# Nanobody mutations against a PemK/MazF family toxin

The target was a type II toxin-antitoxin system PemK/MazF family toxin from Xanthomonadaceae.

Target sequence: MSLTHHPKPGEIFYCKFPDEYMHGEMIKTRPVIVLSKQLTGRPRLVNIVPISMTPPDPVGPHHVLVGAAYMPKRLRDRAGDRWVKCDMIYTMSLDRLELVTGHRDARGKRTYDKGALPPALLREIRVAIASCLGIHGKLFVKDQELPLPKPVVGLVAPLEPVAAAG

Starting nanobody, numbered sequentially along the chain: QVQLQESGGGLVQAGGSLRLSCVASGRKLEGSQVVWFRQAPGKERKFVAAIRLDSSSVAESVKGRFTISRDNAKNTVHLQMNSLKPEDTAVYYCHSHDPALADGYWGKGTQVTVSS

The predicted pose of the binder on its target:
Amino acid sequence: MSLTHHPKPGEIFYCKFPDEYMHGEMIKTRPVIVLSKQLTGRPRLVNIVPISMTPPDPVGPHHVLVGAAYMPKRLRDRAGDRWVKCDMIYTMSLDRLELVTGHRDARGKRTYDKGALPPALLREIRVAIASCLGIHGKLFVKDQELPLPKPVVGLVAPLEPVAAAG
Amino acid sequence: QVQLQESGGGLVQAGGSLRLSCVASGRKLEGSQVVWFRQAPGKERKFVAAIRLDSSSVAESVKGRFTISRDNAKNTVHLQMNSLKPEDTAVYYCHSHDPALADGYWGKGTQVTVSS
């Protein structure tokens, strides 16, 4: 079924790729991973990468193996590996995304399965994408501890103490 | 600094077995993708096997003969190579993804030579 809200990064959906075939492009309906949050000025667009159960040929360091446990339930039962093709980055309309259809429940009602990647795996995918784009070396600045915000004067009493005398 | 070190290579007769190890220092491999590649003289590097969390994959050419596994306590990934063939002769490299470094980390490689 169609999405009612913008998906979160790391969530997995079916994507209806365009029918038109060009050499090497994705066609048909395929599972994809959402990469982007809602885009300012383009709220109906999303960046994605596809998931394949066929290993890339050849497999390179840019391809990410994903555990079946992170897949929607219907996709866990199929044999084969799951590979994220980090070199195949697409911008798609949310209208092309659908929830993965689950099994019917005991009442015959269609259920829907969600899969989502943990943050660490999504970060590895993003790093692999950066490498495919020719971005090399360190991608993230090591977080520095930021000072705590000072109280806003006139709203609440200032917090004590801002810094201890050494 | 992060370093990967391969070990366990050597000379073995066809039909024999070897167990390669990739040990990391400077970061934990748990949760990271580790891939074994191999490169024969004059050839391009080729995929051999990958592991990430509880999932693994092997190249078709080694399926049923090679098994990849991880020992998180020792921060080590292993490649068990059985029923070795002369065409398995190559330098074997391990590669680890890093959530903050594009290209990740490569080991220096270990030589495997399988004699007829």
């Amino acid at each position: 079924m169609s999405l009612t809200h913008h998906p979160k990064p790391g969530e997995i959906f079916y994507c209806k790729f365009p029918d038109e075939y060009m050499h090497g492009e994705m066609i048909k309906t395929r599972p994809v991973i959402v990469l982007s949050k809602q885009l300012t000025g383009r709220p109906r667009l999303v960046n994605i990468v596809p998931i394949s159960m066929t290993p890339p040929d050849p497999v390179g360091p840019h391809h990410v193996l994903v555990g079946a446990a992170y897949m929607p339930k219907r996709l866990r039962d199929r044999a084969g590996d799951r590979w994220v093709k980090c070199d195949m980055i697409y911008t798609m309309s949310l209208d092309r995304l659908e929830l993965v259809t689950g099994h019917r429940d005991a009442r015959g009602k269609r259920t829907y399965d969600k899969g989502a990647l943990p943050p660490a795996l999504l970060r590895e995918i993003r790093v692999a994408i950066a490498s495919c784009l020719g971005i090399h070396g360190k991608l993230f600045v090591k977080d520095q501890e930021l000072p705590l915000p000072k109280p806003v004067v006139g709203l609440v009493a200032p917090l004590e103490p801002v810094a201890a005398a050494g | 600094q992060v370093q990967l070190q391969e070990s366990g290579g050597g000379l073995v007769q066809a039909g024999g077995s070897l167990r390669l190890s990739c040990v990391a220092s400077g970061r934990k491999l748990e949760g990271s993708q580790v891939v074994w590649f191999r490169q024969a003289p004059g050839k391009e590097r080729k995929f051999v096997a990958a592991i990430r969390l509880d999932s693994s994959s092997v190249a078709e050419s080694v399926k049923g003969r090679f098994t990849i596994s991880r020992d998180n306590a020792k921060n080590t990934v292993h490649l068990q190579m059985n029923s070795l063939k002369p065409e398995d002769t190559a330098v074997y490299y391990c590669h680890s993804h890093d959530p903050a470094l594009a290209d990740g980390y490569w080991g220096k490689g270990t030589q495997v030579t399988v004699s007829s």

All structures and effects on binding described here were predicted by computer rather than measured.

## 1. p.Ser55Gly/p.Ser57Thr/p.Pro99Ala

The predicted effect of p.Ser55Gly/p.Ser57Thr/p.Pro99Ala was neutral, so the starting nanobody remained the current lead. In CDR2, Gly55 gave up most of serine's contact with target Leu65. Thr57, which retains a hydroxyl, preserved the hydrogen bond to target Asp81 and the packing against Leu65 and Trp83. In CDR3, Ala99 settled against target Arg123.

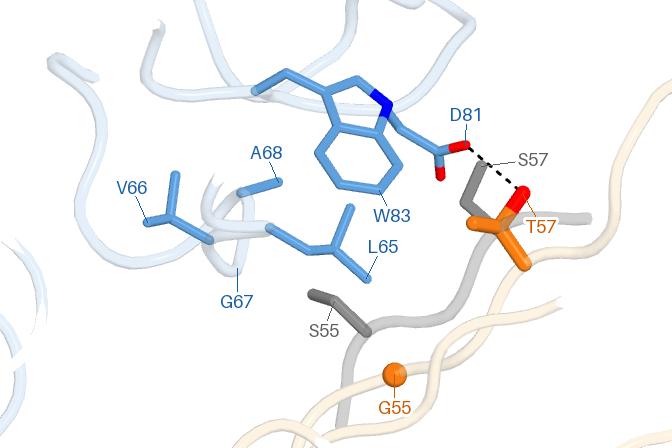
p.Ser57Thr and p.Ser55Gly near target Leu65, Asp81 and Trp83, with old side chains in gray, new ones in orange and target residues in blue. Dashes in these pictures mark polar contacts in a single prediction; a bond that most other predictions lack is treated as absent in the text.

## 2. p.Ala102His

The mutation p.Ala102His was expected to hurt and was dropped. In CDR3, Ala102 had rested against target Ser131, His136 and Leu139, with a backbone-to-backbone hydrogen bond to Gly137. The bulkier histidine bonded to the target's Ile135 backbone instead and lay against Val127 and His136. The nanobody shifted, and its His97 lost contact with target Glu124.

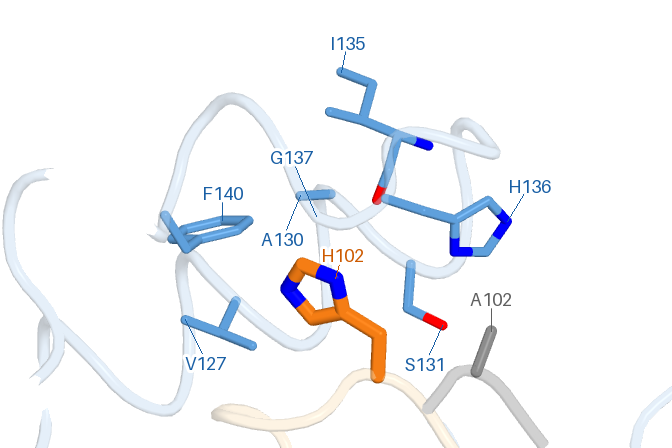
p.Ala102His near target Val127, Ile135 and His136, with the old binder superimposed on the new pose.

## 3. p.Ser57Gly

For p.Ser57Gly, the predicted effect was negative, and serine stayed. Binder Ser57 had touched target Leu65 and Trp83 and hydrogen-bonded to Asp81, whereas glycine only grazed this patch. Since threonine had kept those contacts in the first mutant, a small hydroxyl-bearing side chain probably suited the position.

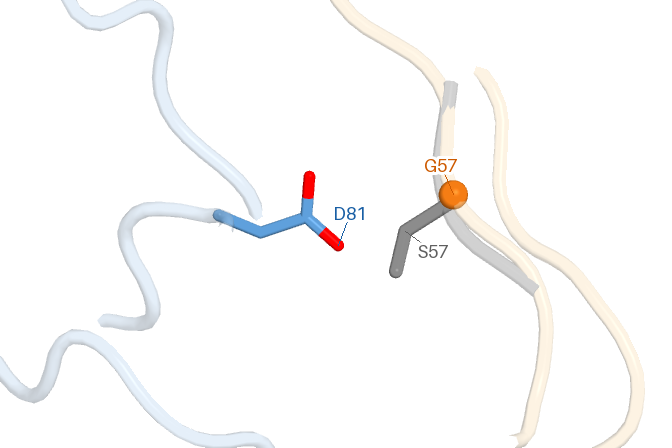
p.Ser57Gly beside target Asp81, with the old binder superimposed on the new pose.

## 4. p.Arg52His

The mutation p.Arg52His was expected to help, and this mutant became the current lead. In CDR2, Arg52 had leaned on target Leu65 and Leu121. Histidine kept the Leu65 contact and added hydrogen bonds to that residue's backbone and to target Glu124. Its compact ring, with two nitrogens, probably matched the spacing of these partners better than the long arginine did.

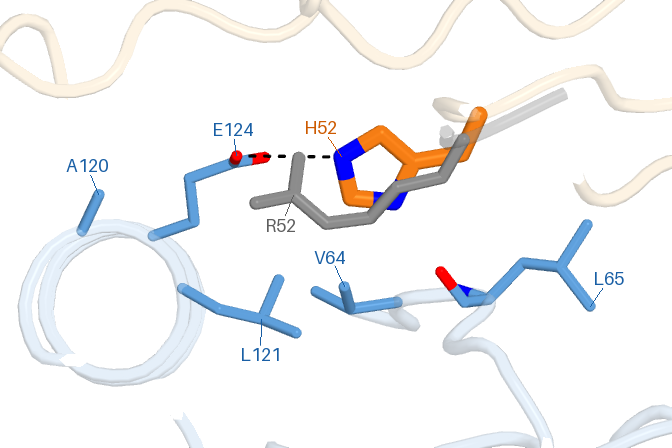
p.Arg52His among target Leu65, Leu121 and Glu124.

## 5. p.Ala102Gln

A negative effect was predicted for p.Ala102Gln, which left the current lead unchanged. Binder Gln102 hydrogen-bonded through its backbone to target Ser131 and His136, but gave up alanine's bond to Gly137. As the pose moved, binder Ala100, Leu101 and Asp103 also lost contacts with the target loop from His136 to Leu139. Those losses plausibly outweighed the gains.

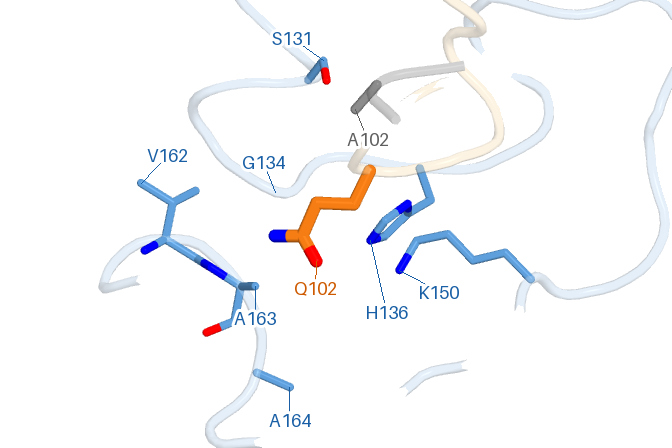
p.Ala102Gln near target Ser131 and His136, with the old binder superimposed on the new pose.

## 6. p.Gln33Leu

The mutation p.Gln33Leu was expected to hurt severely and was discarded. In CDR1, Gln33 had hydrogen-bonded to the backbone of target His63 and Leu65 while touching Val64. The mutant could not be placed reliably on the target. Leucine is similar in size but has no polar side-chain group, so losing those bonds was a likely cause.

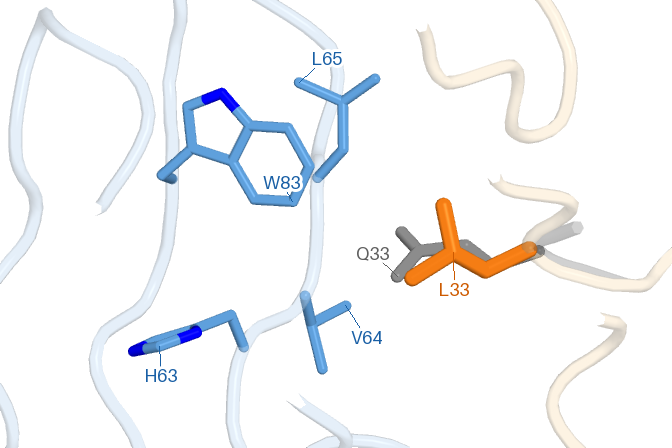
p.Gln33Leu with target His63, Val64 and Leu65.

## 7. p.His52Trp

With p.His52Trp, the predicted effect was strongly negative, so histidine was retained. Tryptophan lay against target Leu121, Glu124 and Pro149 but made neither of histidine's hydrogen bonds. Arginine had lacked them too, which suggested that well-placed polar atoms mattered more here than a large contact surface.

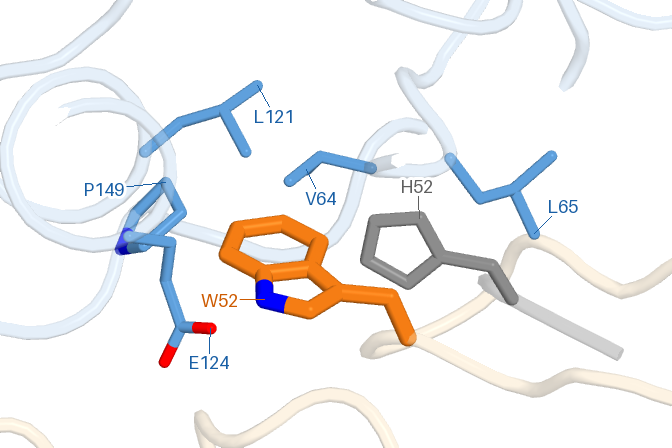
p.His52Trp among target Leu65, Leu121, Glu124 and Pro149.

## 8. p.Ser55Ala

The predicted effect of p.Ser55Ala was positive, and it joined His52 in the current lead. Serine had contacted target Leu65, while alanine reached Val66 as well. A methyl group probably suited this nonpolar pair better than a hydroxyl did. The pose also shifted, bringing binder Phe47 against target Pro55 and binder Pro99 against target Val127 at the cost of some other contacts, so the benefit may not have been purely local.

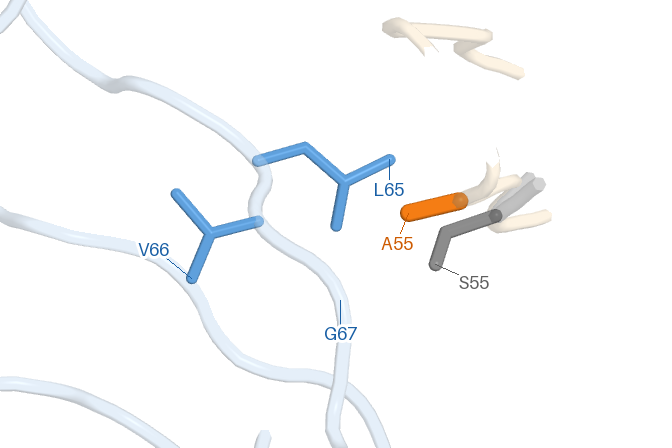
p.Ser55Ala beside target Leu65, Val66 and Gly67.

## 9. p.Ser56Asn

The mutation p.Ser56Asn was expected to make little difference and was not kept. Although the pose moved, both serine and asparagine only brushed target Leu65 and Asp81, consistent with a CDR2 position at the edge of the interface.

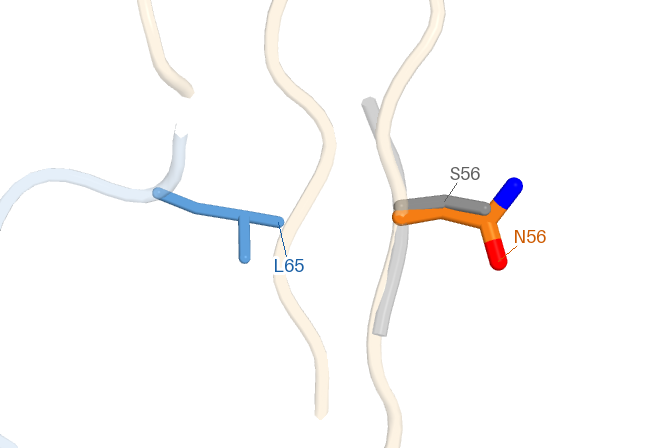
p.Ser56Asn near target Leu65.

## 10. p.Gln33Arg

A strongly negative effect was predicted for p.Gln33Arg, and glutamine stayed. Arginine kept the hydrogen bond to the target's His63 backbone and touched Val64, but lost the bond to Leu65. In the altered pose, binder His97 also left target Pro61. Arginine's side chain donates hydrogen bonds but cannot accept them, which may have prevented it from replacing the amide.

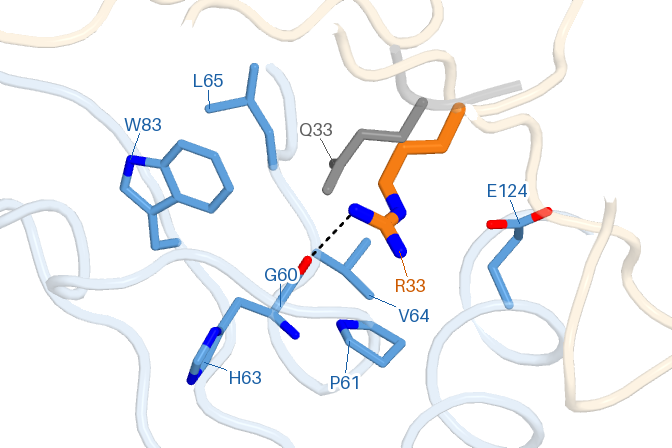
p.Gln33Arg among target Pro61, His63, Val64 and Leu65.

## 11. p.Gln33Tyr

The mutation p.Gln33Tyr was expected to hurt and was set aside. Tyrosine preserved both bonds to the backbone of target His63 and Leu65 and added packing there. However, the nanobody moved, and its Phe47, Ala50 and Ala55 lost contact with target Pro55, Trp83 and Val66, respectively. Accommodating the ring apparently cost more elsewhere than it gained locally.

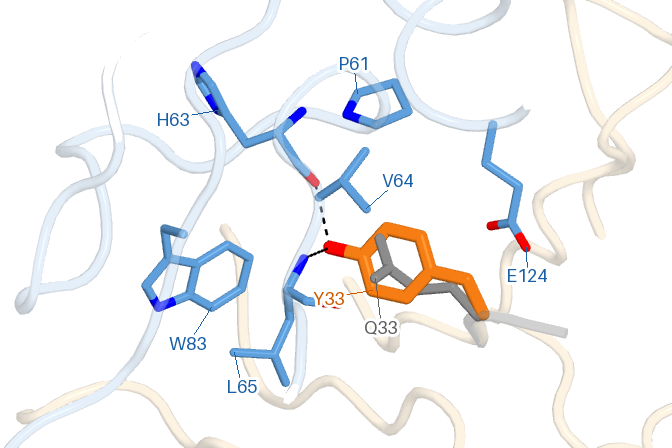
p.Gln33Tyr near target His63, Val64 and Leu65, with the old binder superimposed on the new pose.

## 12. p.His97Met

For p.His97Met, the predicted effect was neutral, and the current lead stood. In CDR3, His97 had rested on target Pro61 and hydrogen-bonded to its backbone. Methionine lay against target Val64 and Glu124 instead, while binder Phe37 took up contact with Pro61 in a shifted pose. The gains and losses seemed to cancel.

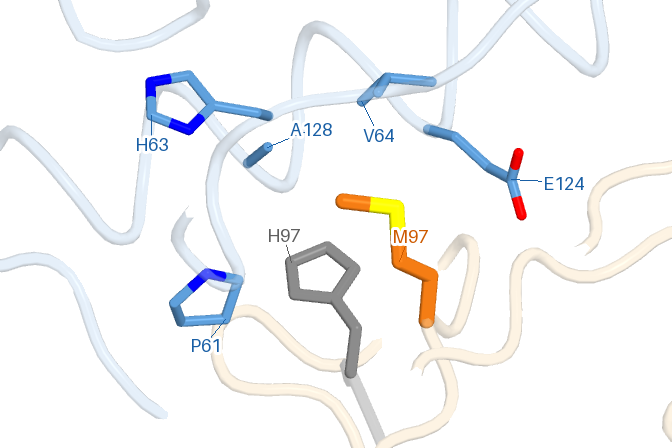
p.His97Met among target Pro61, Val64 and Glu124.

## 13. p.Leu101Glu

The mutation p.Leu101Glu was expected neither to help nor to hurt, and it was not carried forward. In CDR3, leucine had scarcely reached target His136, whereas glutamate hydrogen-bonded to the backbone of target Gly137. The accompanying shift removed some packing against target Pro55, Val66 and Trp83, perhaps offsetting the new bond.

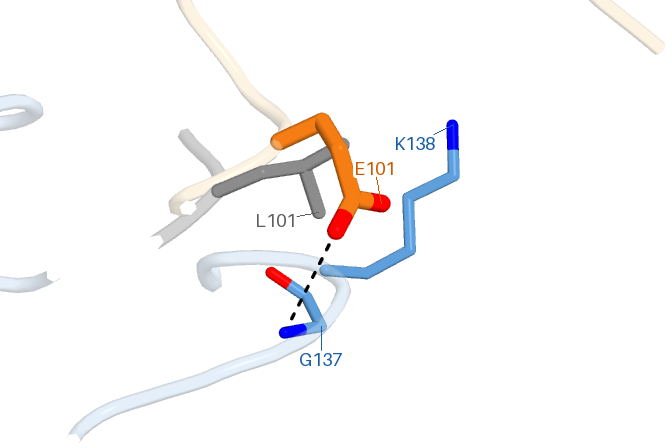
p.Leu101Glu near target Gly137 and Lys138, with the old binder superimposed on the new pose.

## 14. p.Ser56Thr/p.Pro99Ile/p.Ala102Gln

Together, p.Ser56Thr/p.Pro99Ile/p.Ala102Gln had a positive predicted effect, and all three entered the current lead. Binder Thr56 remained peripheral. Where proline had touched target Val127, Ile99 fitted against target Val64, Glu124 and Ala128 in a shifted pose. Gln102 kept alanine's contact with target His136, reached Val127, and hydrogen-bonded to Ser131 and the backbone of Ile135 and Gly137.

Alone, in an earlier lead, p.Ala102Gln had been expected to hurt. Replacing the rigid proline may have let CDR3 position glutamine differently, but no single mutation could be credited.

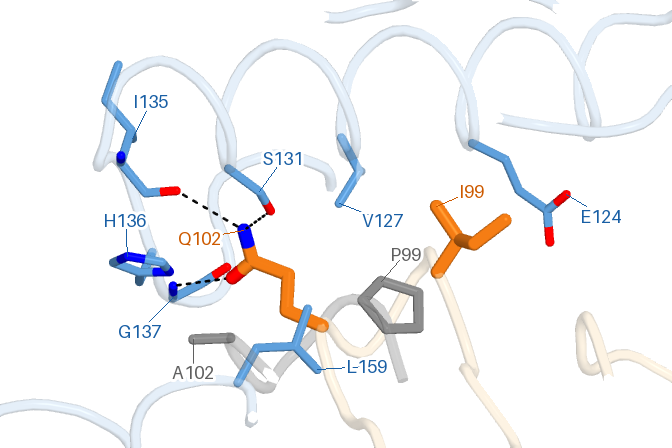
p.Ala102Gln and p.Pro99Ile near target Glu124, Val127, Ser131 and His136, with the old binder superimposed on the new pose.

## 15. p.Gln33Glu/p.Ile51Lys/p.Asp103Ile

The combination p.Gln33Glu/p.Ile51Lys/p.Asp103Ile was expected to hurt greatly and was rejected. No reliable binding arrangement emerged. Binder Ile51 had only skimmed target Leu65, and binder Asp103 had no consistent partner. Glutamate lacks the amide donor with which Gln33 could bond to the target backbone, making it a plausible cause, although the other mutations could have disturbed the nanobody itself.

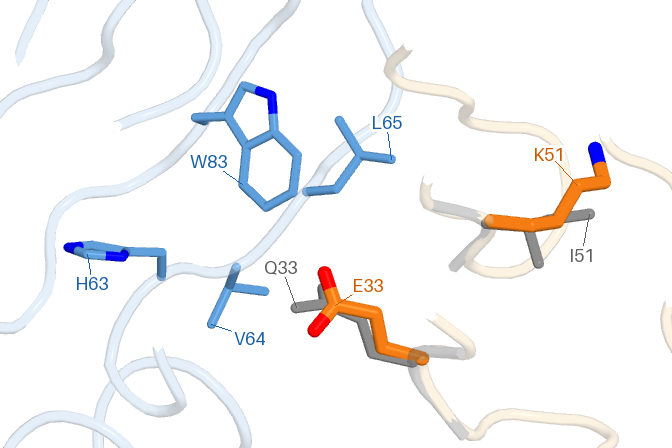
p.Gln33Glu and p.Ile51Lys near target His63, Val64 and Leu65, with the mutant superimposed on the earlier design's pose.

## The best design and what the predictions favored

The best design carried p.Arg52His/p.Ser55Ala/p.Ser56Thr/p.Pro99Ile/p.Ala102Gln. Its predicted binding was far better than that of the starting nanobody, and its interface was modelled with confidence.

Final sequence: QVQLQESGGGLVQAGGSLRLSCVASGRKLEGSQVVWFRQAPGKERKFVAAIHLDATSVAESVKGRFTISRDNAKNTVHLQMNSLKPEDTAVYYCHSHDIALQDGYWGKGTQVTVSS

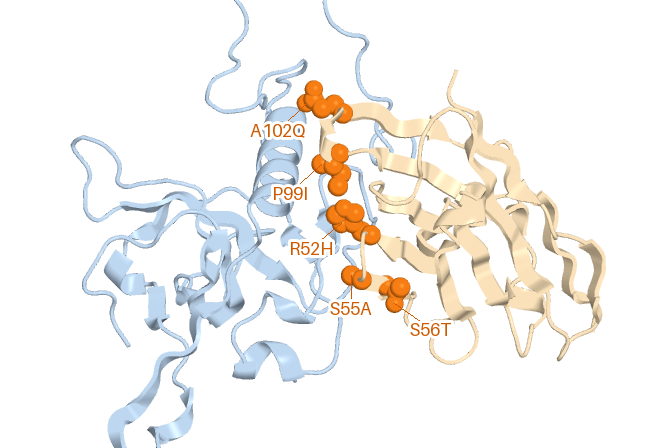
The whole final complex, with the target in pale blue, the binder in pale orange and side chains that differ from the start as orange spheres.

The predictions favored precisely fitted polar side chains along the target backbone from His63 to Leu65: glutamine at binder position 33, and histidine at 52, which also reached target Glu124. Around them, they favored a small nonpolar residue at binder position 55 against target Leu65 and Val66, and a hydroxyl at 57 facing target Asp81. The binder's framework residues Phe47 and Ala50 covered target Trp83 but were never varied.

In CDR3, hydrophobic Ile99 and polar Gln102 were favored in a combination that included Thr56, engaging the target helix from Glu124 to Ser131 and the following loop. Binder positions 56, 97 and 101 tolerated the substitutions tried. The predictions argued against replacing Gln33, putting tryptophan at 52, removing the side chain at 57, or enlarging residue 102 on its own.